The target is a DUF2188 domain-containing protein from Hyphomicrobiales, and the sequence used may represent a single domain of it. Its binding site spans strands bearing aromatic, aliphatic and charged side chains, nearby loops, and a helical stretch in which glutamates lie beside leucines.

Target sequence: MVTVQSGRHTYYVVQSFSLADGGYVMDKPIEARSEEAALAAARRLAVTKAVTLAFSRAGDPATGEFDGAVLIFSNGELPEELAGALGV

Starting nanobody (VHH): QVQLQESGGGLVQPGGSLRLSCAASGFTFSDYYMSWVRQAPGEGREWVSDISKRGKDKFYADSVKGRFTIARDNVKNTLYLLMDSLKSDDTAVYYCARTKELPLIYPPLPAEHWGQGTQVTVSS

Predicted structure:
């Protein structure tokens, strides 16, 4: 049986969105190895995607307790309520 | 107490349509983001769609784009999922969930409250 190890972990995430009829389509998130890698991937995606975000999240996956996302990069016009969720 | 009750599931053929409903009570519905999440047999839970508090912003997983539509009625305190062009891969138990913020896809945060789910089965 595999158990989730306790302890604090930081994830670096790139999320991108396309516009579609009736809303936004979220692409599969990309987990990057570092902040630098997340930024590089996000800059690349921003060339073609309507909205691109890179952020970090620190927390404990065993408990599900995570800090709020810390924005690294954003490009494109964020929907109002998404911008609020990110603290921007 | 918070209650979420899904309904509207059933057996359909590929290409068919269903409308799911989630009746909410015990909280101020319009203060919360609402989500649909599904779980296929033997699989983890998969996020499907989110809708903002006023219904202005709608978000979909790539796997359902162009086929599913999320909606809410803040007068009736009801969340909907309109499913068209259903495929066998859509077979799952569908749950509605309440959250205070838009879901973060990675790592996924646990929803505060879940319904009991409604079964959707797509088979020929």
């Amino acid at each position: 049986m595999v158990t989730v190890q306790s302890g604090r972990h930081t994830y670096y995430v790139v999320q991108s969105f396309s516009l579609a009829d009736g809303g936004y389509v979220m692409d599969k998130p990309i987990e990057a190895r570092s902040e630098e890698a997340a930024l590089a991937a996000a800059r690349r995606l921003a060339v073609t995607k309507a909205v691109t975000l890179a952020f970090s999240r620190a927390g404990d996956p065993a408990t599900g307790e995570f800090d709020g996302a810390v924005l690294i990069f954003s490009n494109g016009e964020l929907p109002e309520e998404l911008a609020g969720a990110l603290g921007v | 107490q918070v209650q979420l009750q899904e309904s509207g599931g059933g057996l359909v053929q590929p290409g068919g349509s269903l409308r799911l409903s989630c009746a909410a009570s015990g909280f101020t519905f319009s203060d919360y983001y609402m989500s649909w999440v599904r779980q296929a047999p033997g699989e983890g839970r998969e996020w499907v769609s989110d809708i903002s508090k006023r219904g202005k912003d709608k978000f979909y997983a790539d796997s359902v784009k162009g086929r599913f539509t999320i909606a809410r009625d803040n007068v009736k305190n009801t969340l909907y999922l309109l499913m068209d062009s259903l495929k066998s891969d859509d077979t799952a138990v569908y749950y509605c969930a309440r959250t205070k913020e838009l879901p973060l896809i990675y790592p996924p945060l646990p929803a505060e409250h879940w319904g009991q789910g409604t079964q959707v089965t797509v088979s020929s």

Numbering is sequential along each chain and follows no antibody scheme. Each design is compared with its parent, the highest-ranked sequence up to that point. All structures and effects on binding are computed rather than measured.

## Design 1: L102P

In the binder's CDR3, L102 rests against target L82. With proline in its place, computed binding goes up, and L102P is carried forward. P102 only grazes that leucine, so direct contact does not explain the gain; proline may instead restrict the loop to a suitable shape.

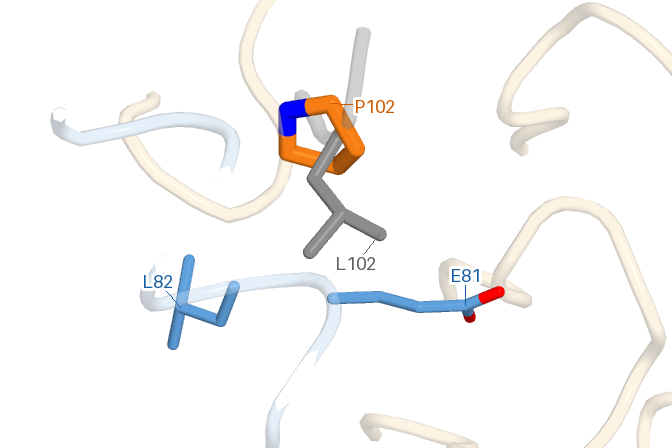
L102P beside target E81 and L82, with the old side chain gray, the new one orange and target residues blue. Only one of the repeated predictions is pictured each time, with dashes for its possible hydrogen bonds; the text counts only contacts that most of the models share.

## Design 2: Y106L

Y106, also in CDR3, lies against target V13 and P29. Leucine here is computed to be unfavorable. It keeps the contact with P29 but loses V13, suggesting that it covers this patch less well than the aromatic ring.

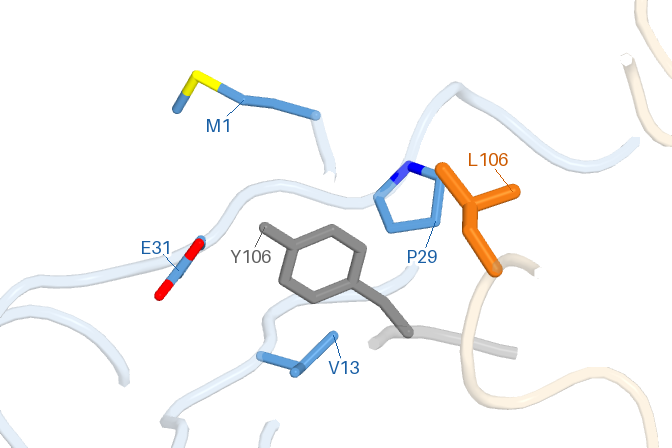
Y106L with target V13, P29 and E31.

## Design 3: D57L

Binder D57, in CDR2, touches target P79 and sits close to the like charge of target E81. On substitution to leucine, computed binding goes down sharply. L57 reaches target Y24, P79 and L82, but the pose shifts, and binder Y33, W47 and S52 lose packing contacts. This disturbance probably outweighs any relief of charge repulsion.

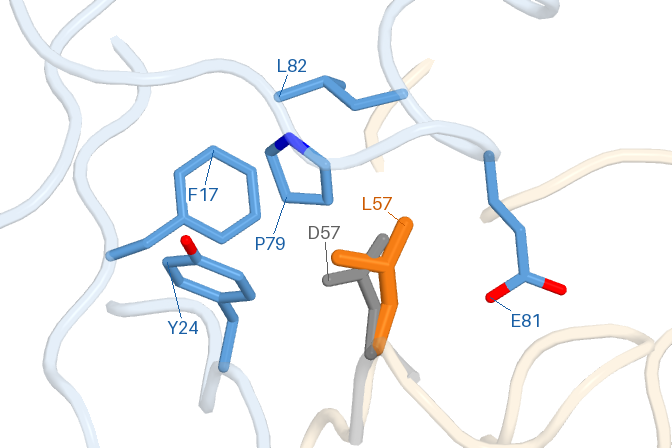
D57L near target Y24, P79, E81 and L82, with the parent superposed on the new pose.

## Design 4: Y106I

Isoleucine replaces the binder tyrosine that covers target V13 and P29. Computed binding is essentially unchanged, and the parent is retained. I106 settles against target Y11, R57 and F66 instead, and this alternative packing may compensate for the patch it leaves.

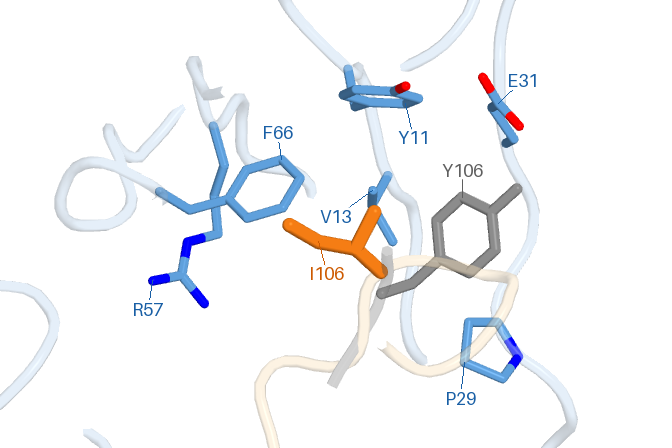
Y106I among target Y11, V13, P29, R57 and F66.

## Design 5: P102K

The parent's P102 makes only glancing contact with target L82. Changing it to lysine is computed to be unfavorable. K102 lies along target E81 and L82 without forming a salt bridge. Both lysine and leucine touch more than proline yet rank lower, which suggests that loop conformation matters more here than contact.

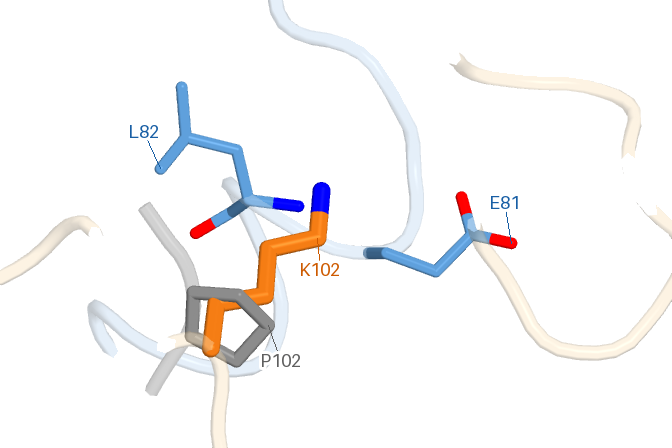
P102K next to target E81 and L82.

## Design 6: F59Y

F59 of CDR2 sits among target F17, Y24, P79 and L82. When tyrosine adds a hydroxyl to the ring, computed binding goes down. The contact with L82 is lost while the others persist, possibly because a polar group is poorly accommodated in this hydrophobic cluster.

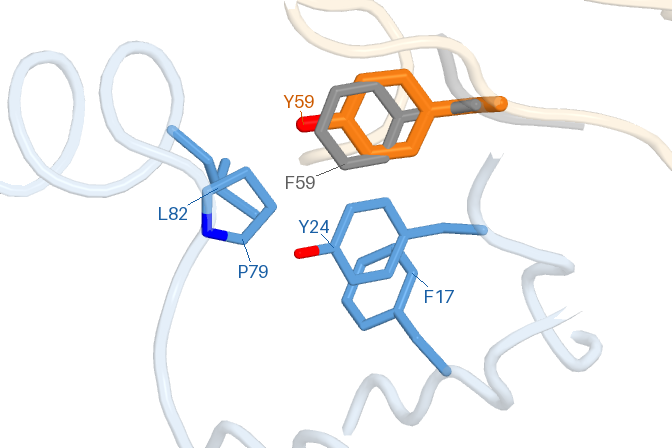
F59Y with target F17, Y24, P79 and L82.

## Design 7: L104I

In CDR3, L104 contacts target F55 and L86, and its backbone hydrogen-bonds to target R57. Isoleucine leaves computed binding about level and is not adopted. It meets target Q15, F17, M26 and L82 instead, apparently exchanging one largely nonpolar surface for a comparable one.

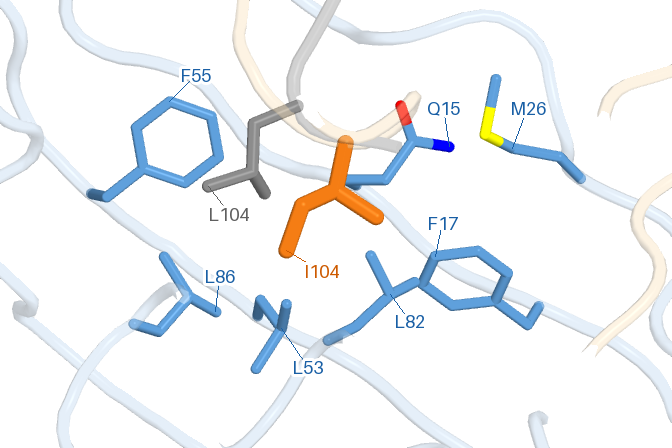
L104I amid target Q15, F17, M26, F55, L82 and L86.

## Design 8: E101R

Binder E101, in CDR3, forms a salt bridge with target R57. Reversing its charge with arginine is computed to be unfavorable. Two positive side chains now stand close together, so attraction has probably given way to repulsion.

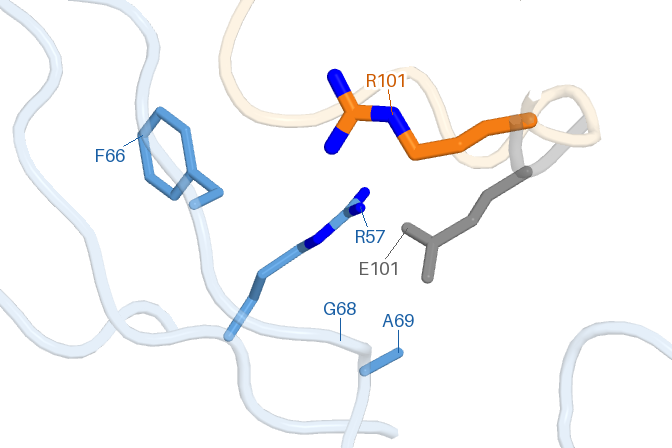
E101R near target R57, F66 and A69.

## Design 9: Y106R

Arginine takes the place of binder Y106, the ring resting on target V13 and P29. Computed binding goes down by a wide margin. R106 merely brushes target R57, while binder E101 loses its salt bridge and binder P107 parts from target Y11. A positive charge seems ill suited to a mostly nonpolar surface that already carries an arginine.

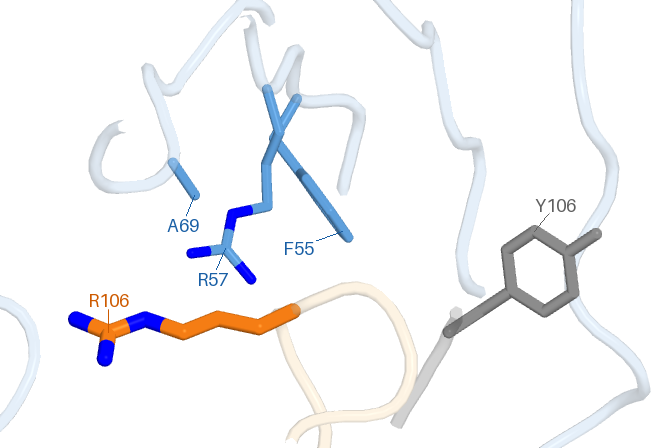
Y106R near target F55, R57 and A69, with the parent overlaid on the new pose.

## Design 10: F59S

Serine replaces binder F59, whose ring engages target F17, Y24, P79 and L82. The substitution is computed to be strongly unfavorable. The complex can no longer be placed reliably, so no new contacts can be assigned. A small polar residue presumably leaves the hydrophobic cluster unfilled.

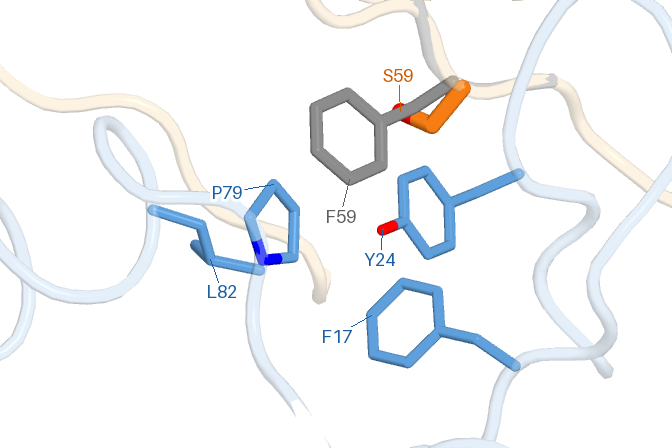
F59S superposed on the parent's pose, with target F17, Y24, P79 and L82.

## Design 11: F59V

The same binder phenylalanine, set between target F17, Y24, P79 and L82, becomes valine. Computed binding goes down. V59 still touches F17 and Y24 but falls short of P79 and L82, implying that the position needs reach as well as hydrophobicity.

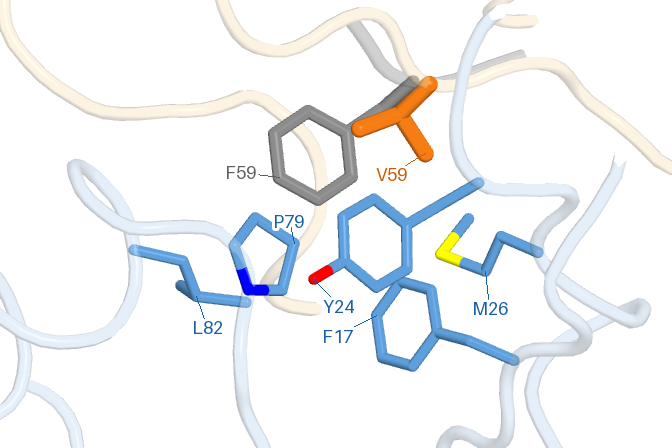
F59V among target F17, Y24, M26, P79 and L82.

## Design 12: E101S

Serine is substituted for binder E101, the salt-bridge partner of target R57. This change is computed to be unfavorable. S101 scarcely reaches the arginine. Since a neutral residue also ranks below glutamate, the ion pair itself probably contributes in this parent.

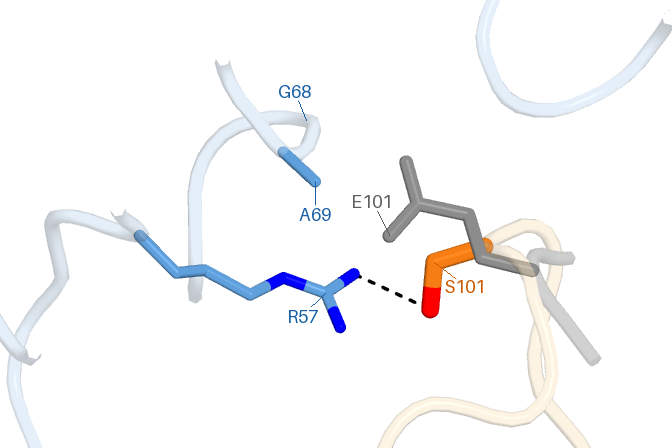
E101S beside target R57, G68 and A69.

## Design 13: Y106K

Binder Y106, in contact with target V13 and P29, is exchanged for lysine. Computed binding goes down steeply. The modelled arrangement is too uncertain to interpret, but the parallel with arginine suggests that this position tolerates positive charge poorly.

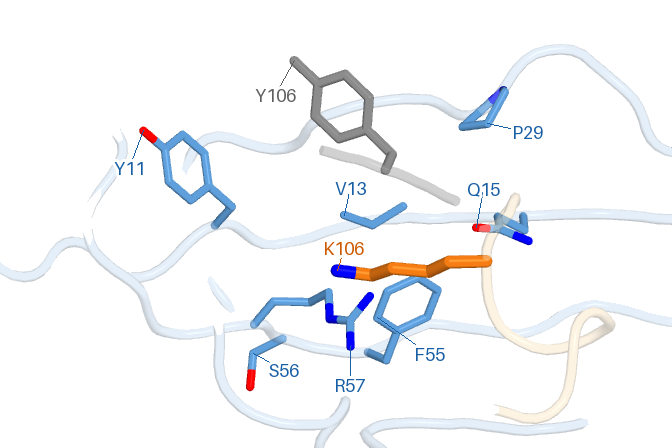
Y106K placed on the parent's pose, with target Y11, V13, P29 and R57.

## Design 14: L104D

Aspartate replaces binder L104, which touches target F55 and L86 and bonds through its backbone to target R57. The effect is computed to be unfavorable. D104 forms a salt bridge with that arginine, but binder E101 loses its own, and the leucine's packing disappears. The design appears to give up nonpolar contact merely to swap one ion pair for another.

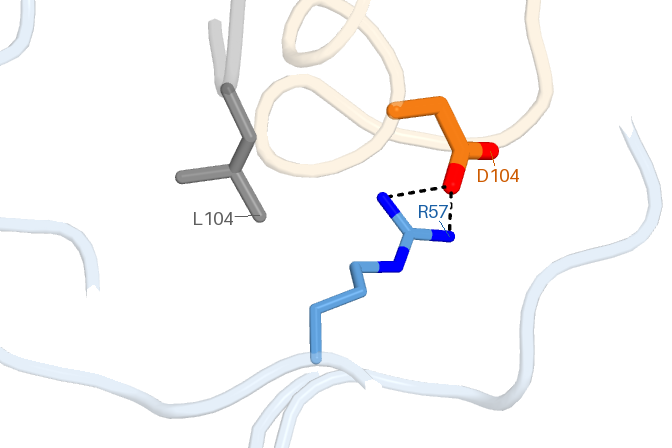
L104D and target R57, with the parent superposed on the new pose.

## Design 15: Y33W

Y33 of CDR1 leans on target E81 and hydrogen-bonds to its backbone. With tryptophan, computed binding goes up, and Y33W/L102P becomes the parent. W33 forgoes the hydrogen bond but spans target E81 and L82. Binder R54 also gains a salt bridge to target E80, along with packing and a backbone hydrogen bond to E81. The broader ring probably improves the fit against the helix.

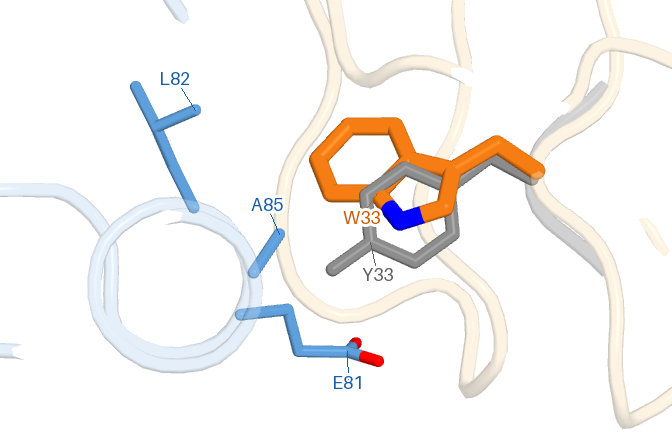
Y33W against target E81, L82 and A85.

## Design 16: L109G

L109 of CDR3 lies against target R57 and F66. Glycine here is computed to be favorable, making Y33W/L102P/L109G the parent. G109 has no persistent target contact, binder E101 loses its salt bridge, and binder I105 leaves target M26. Meanwhile, binder G55, K56 and D57 gain contacts with target E81. Glycine may let CDR3 relax so that CDR2 seats more closely, although the evidence is indirect.

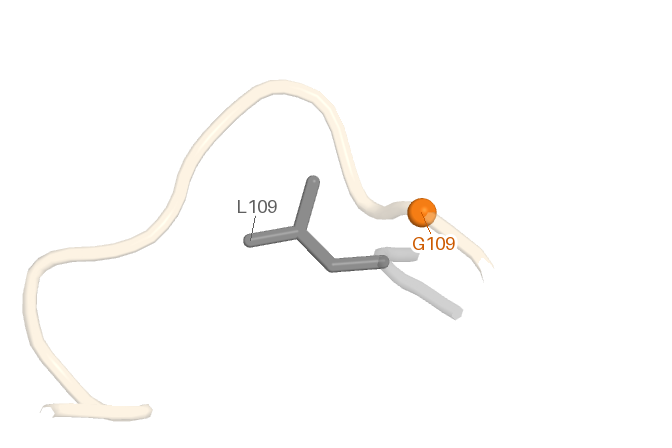
L109G with the parent overlaid on the new pose and no target residue close enough to draw.

## Design 17: E112D

E112 of CDR3 makes no lasting contact with the target. When it is shortened to aspartate, computed binding goes down. D112 likewise has no steady partner on the target, and the contacts do not explain the result.

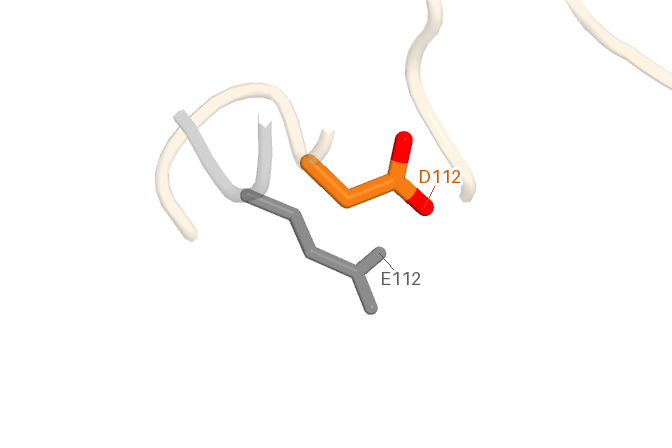
E112D, with no target residue near enough to show.

## Design 18: P103L

P103 of CDR3 touches target M26 and L82. Leucine is computed to be favorable and is kept. L103 has no stable target contact, but binder E101 regains its salt bridge with target R57 and binder D62 meets target V25, while binder G55 and K56 lose contacts with target E81. The benefit may come from rearrangement of the loop once the proline constraint is lifted.

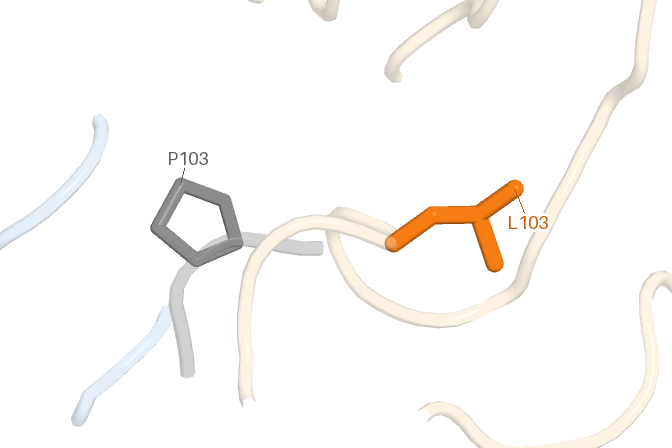
P103L with the parent superposed on the new pose and no target residue close enough to show.

## The resulting interface

The highest-ranked design is Y33W/L102P/P103L/L109G. Its computed binding is far above that of the starting nanobody, and its interface is predicted with confidence.

Final sequence: QVQLQESGGGLVQPGGSLRLSCAASGFTFSDYWMSWVRQAPGEGREWVSDISKRGKDKFYADSVKGRFTIARDNVKNTLYLLMDSLKSDDTAVYYCARTKEPLLIYPPGPAEHWGQGTQVTVSS

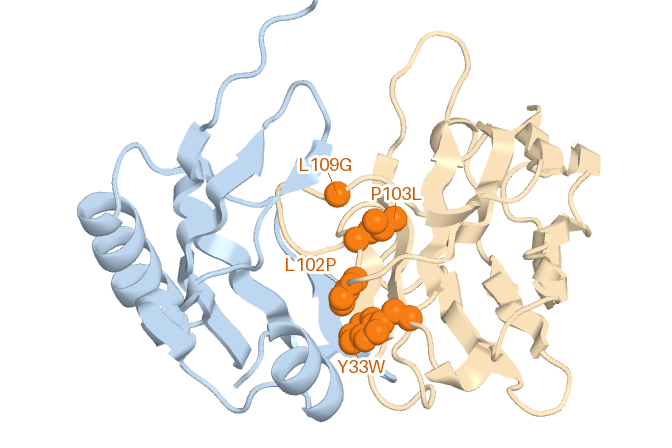
The whole final complex, with the target pale blue, the binder pale orange and side chains that differ from the start as orange spheres.

The predictions favor a binder with phenylalanine at position 59, filling the cluster of target F17, Y24, P79 and L82; smaller or hydroxyl-bearing replacements rank lower. On either side, binder K58 and Y60 pair with the target backbone at Y24 and M26. At the target helix, tryptophan is preferred at binder position 33, while binder S52, R54 and K56, which were not varied, supply polar and basic partners for target E80 and E81. Binder position 57 does better as aspartate than as leucine, despite the nearby negative charge.

In CDR3, the predictions favor glutamate at 101 opposite target R57, an aliphatic residue at 104, and tyrosine or isoleucine at 106. Proline at 102, leucine at 103 and glycine at 109 seem to act through loop shape more than direct contact, and glutamate is preferred to aspartate at 112 for reasons that remain unclear. The features to avoid are positive charge at 101, 102 and especially 106, negative charge at 104, and loss of the nonpolar ring at 59.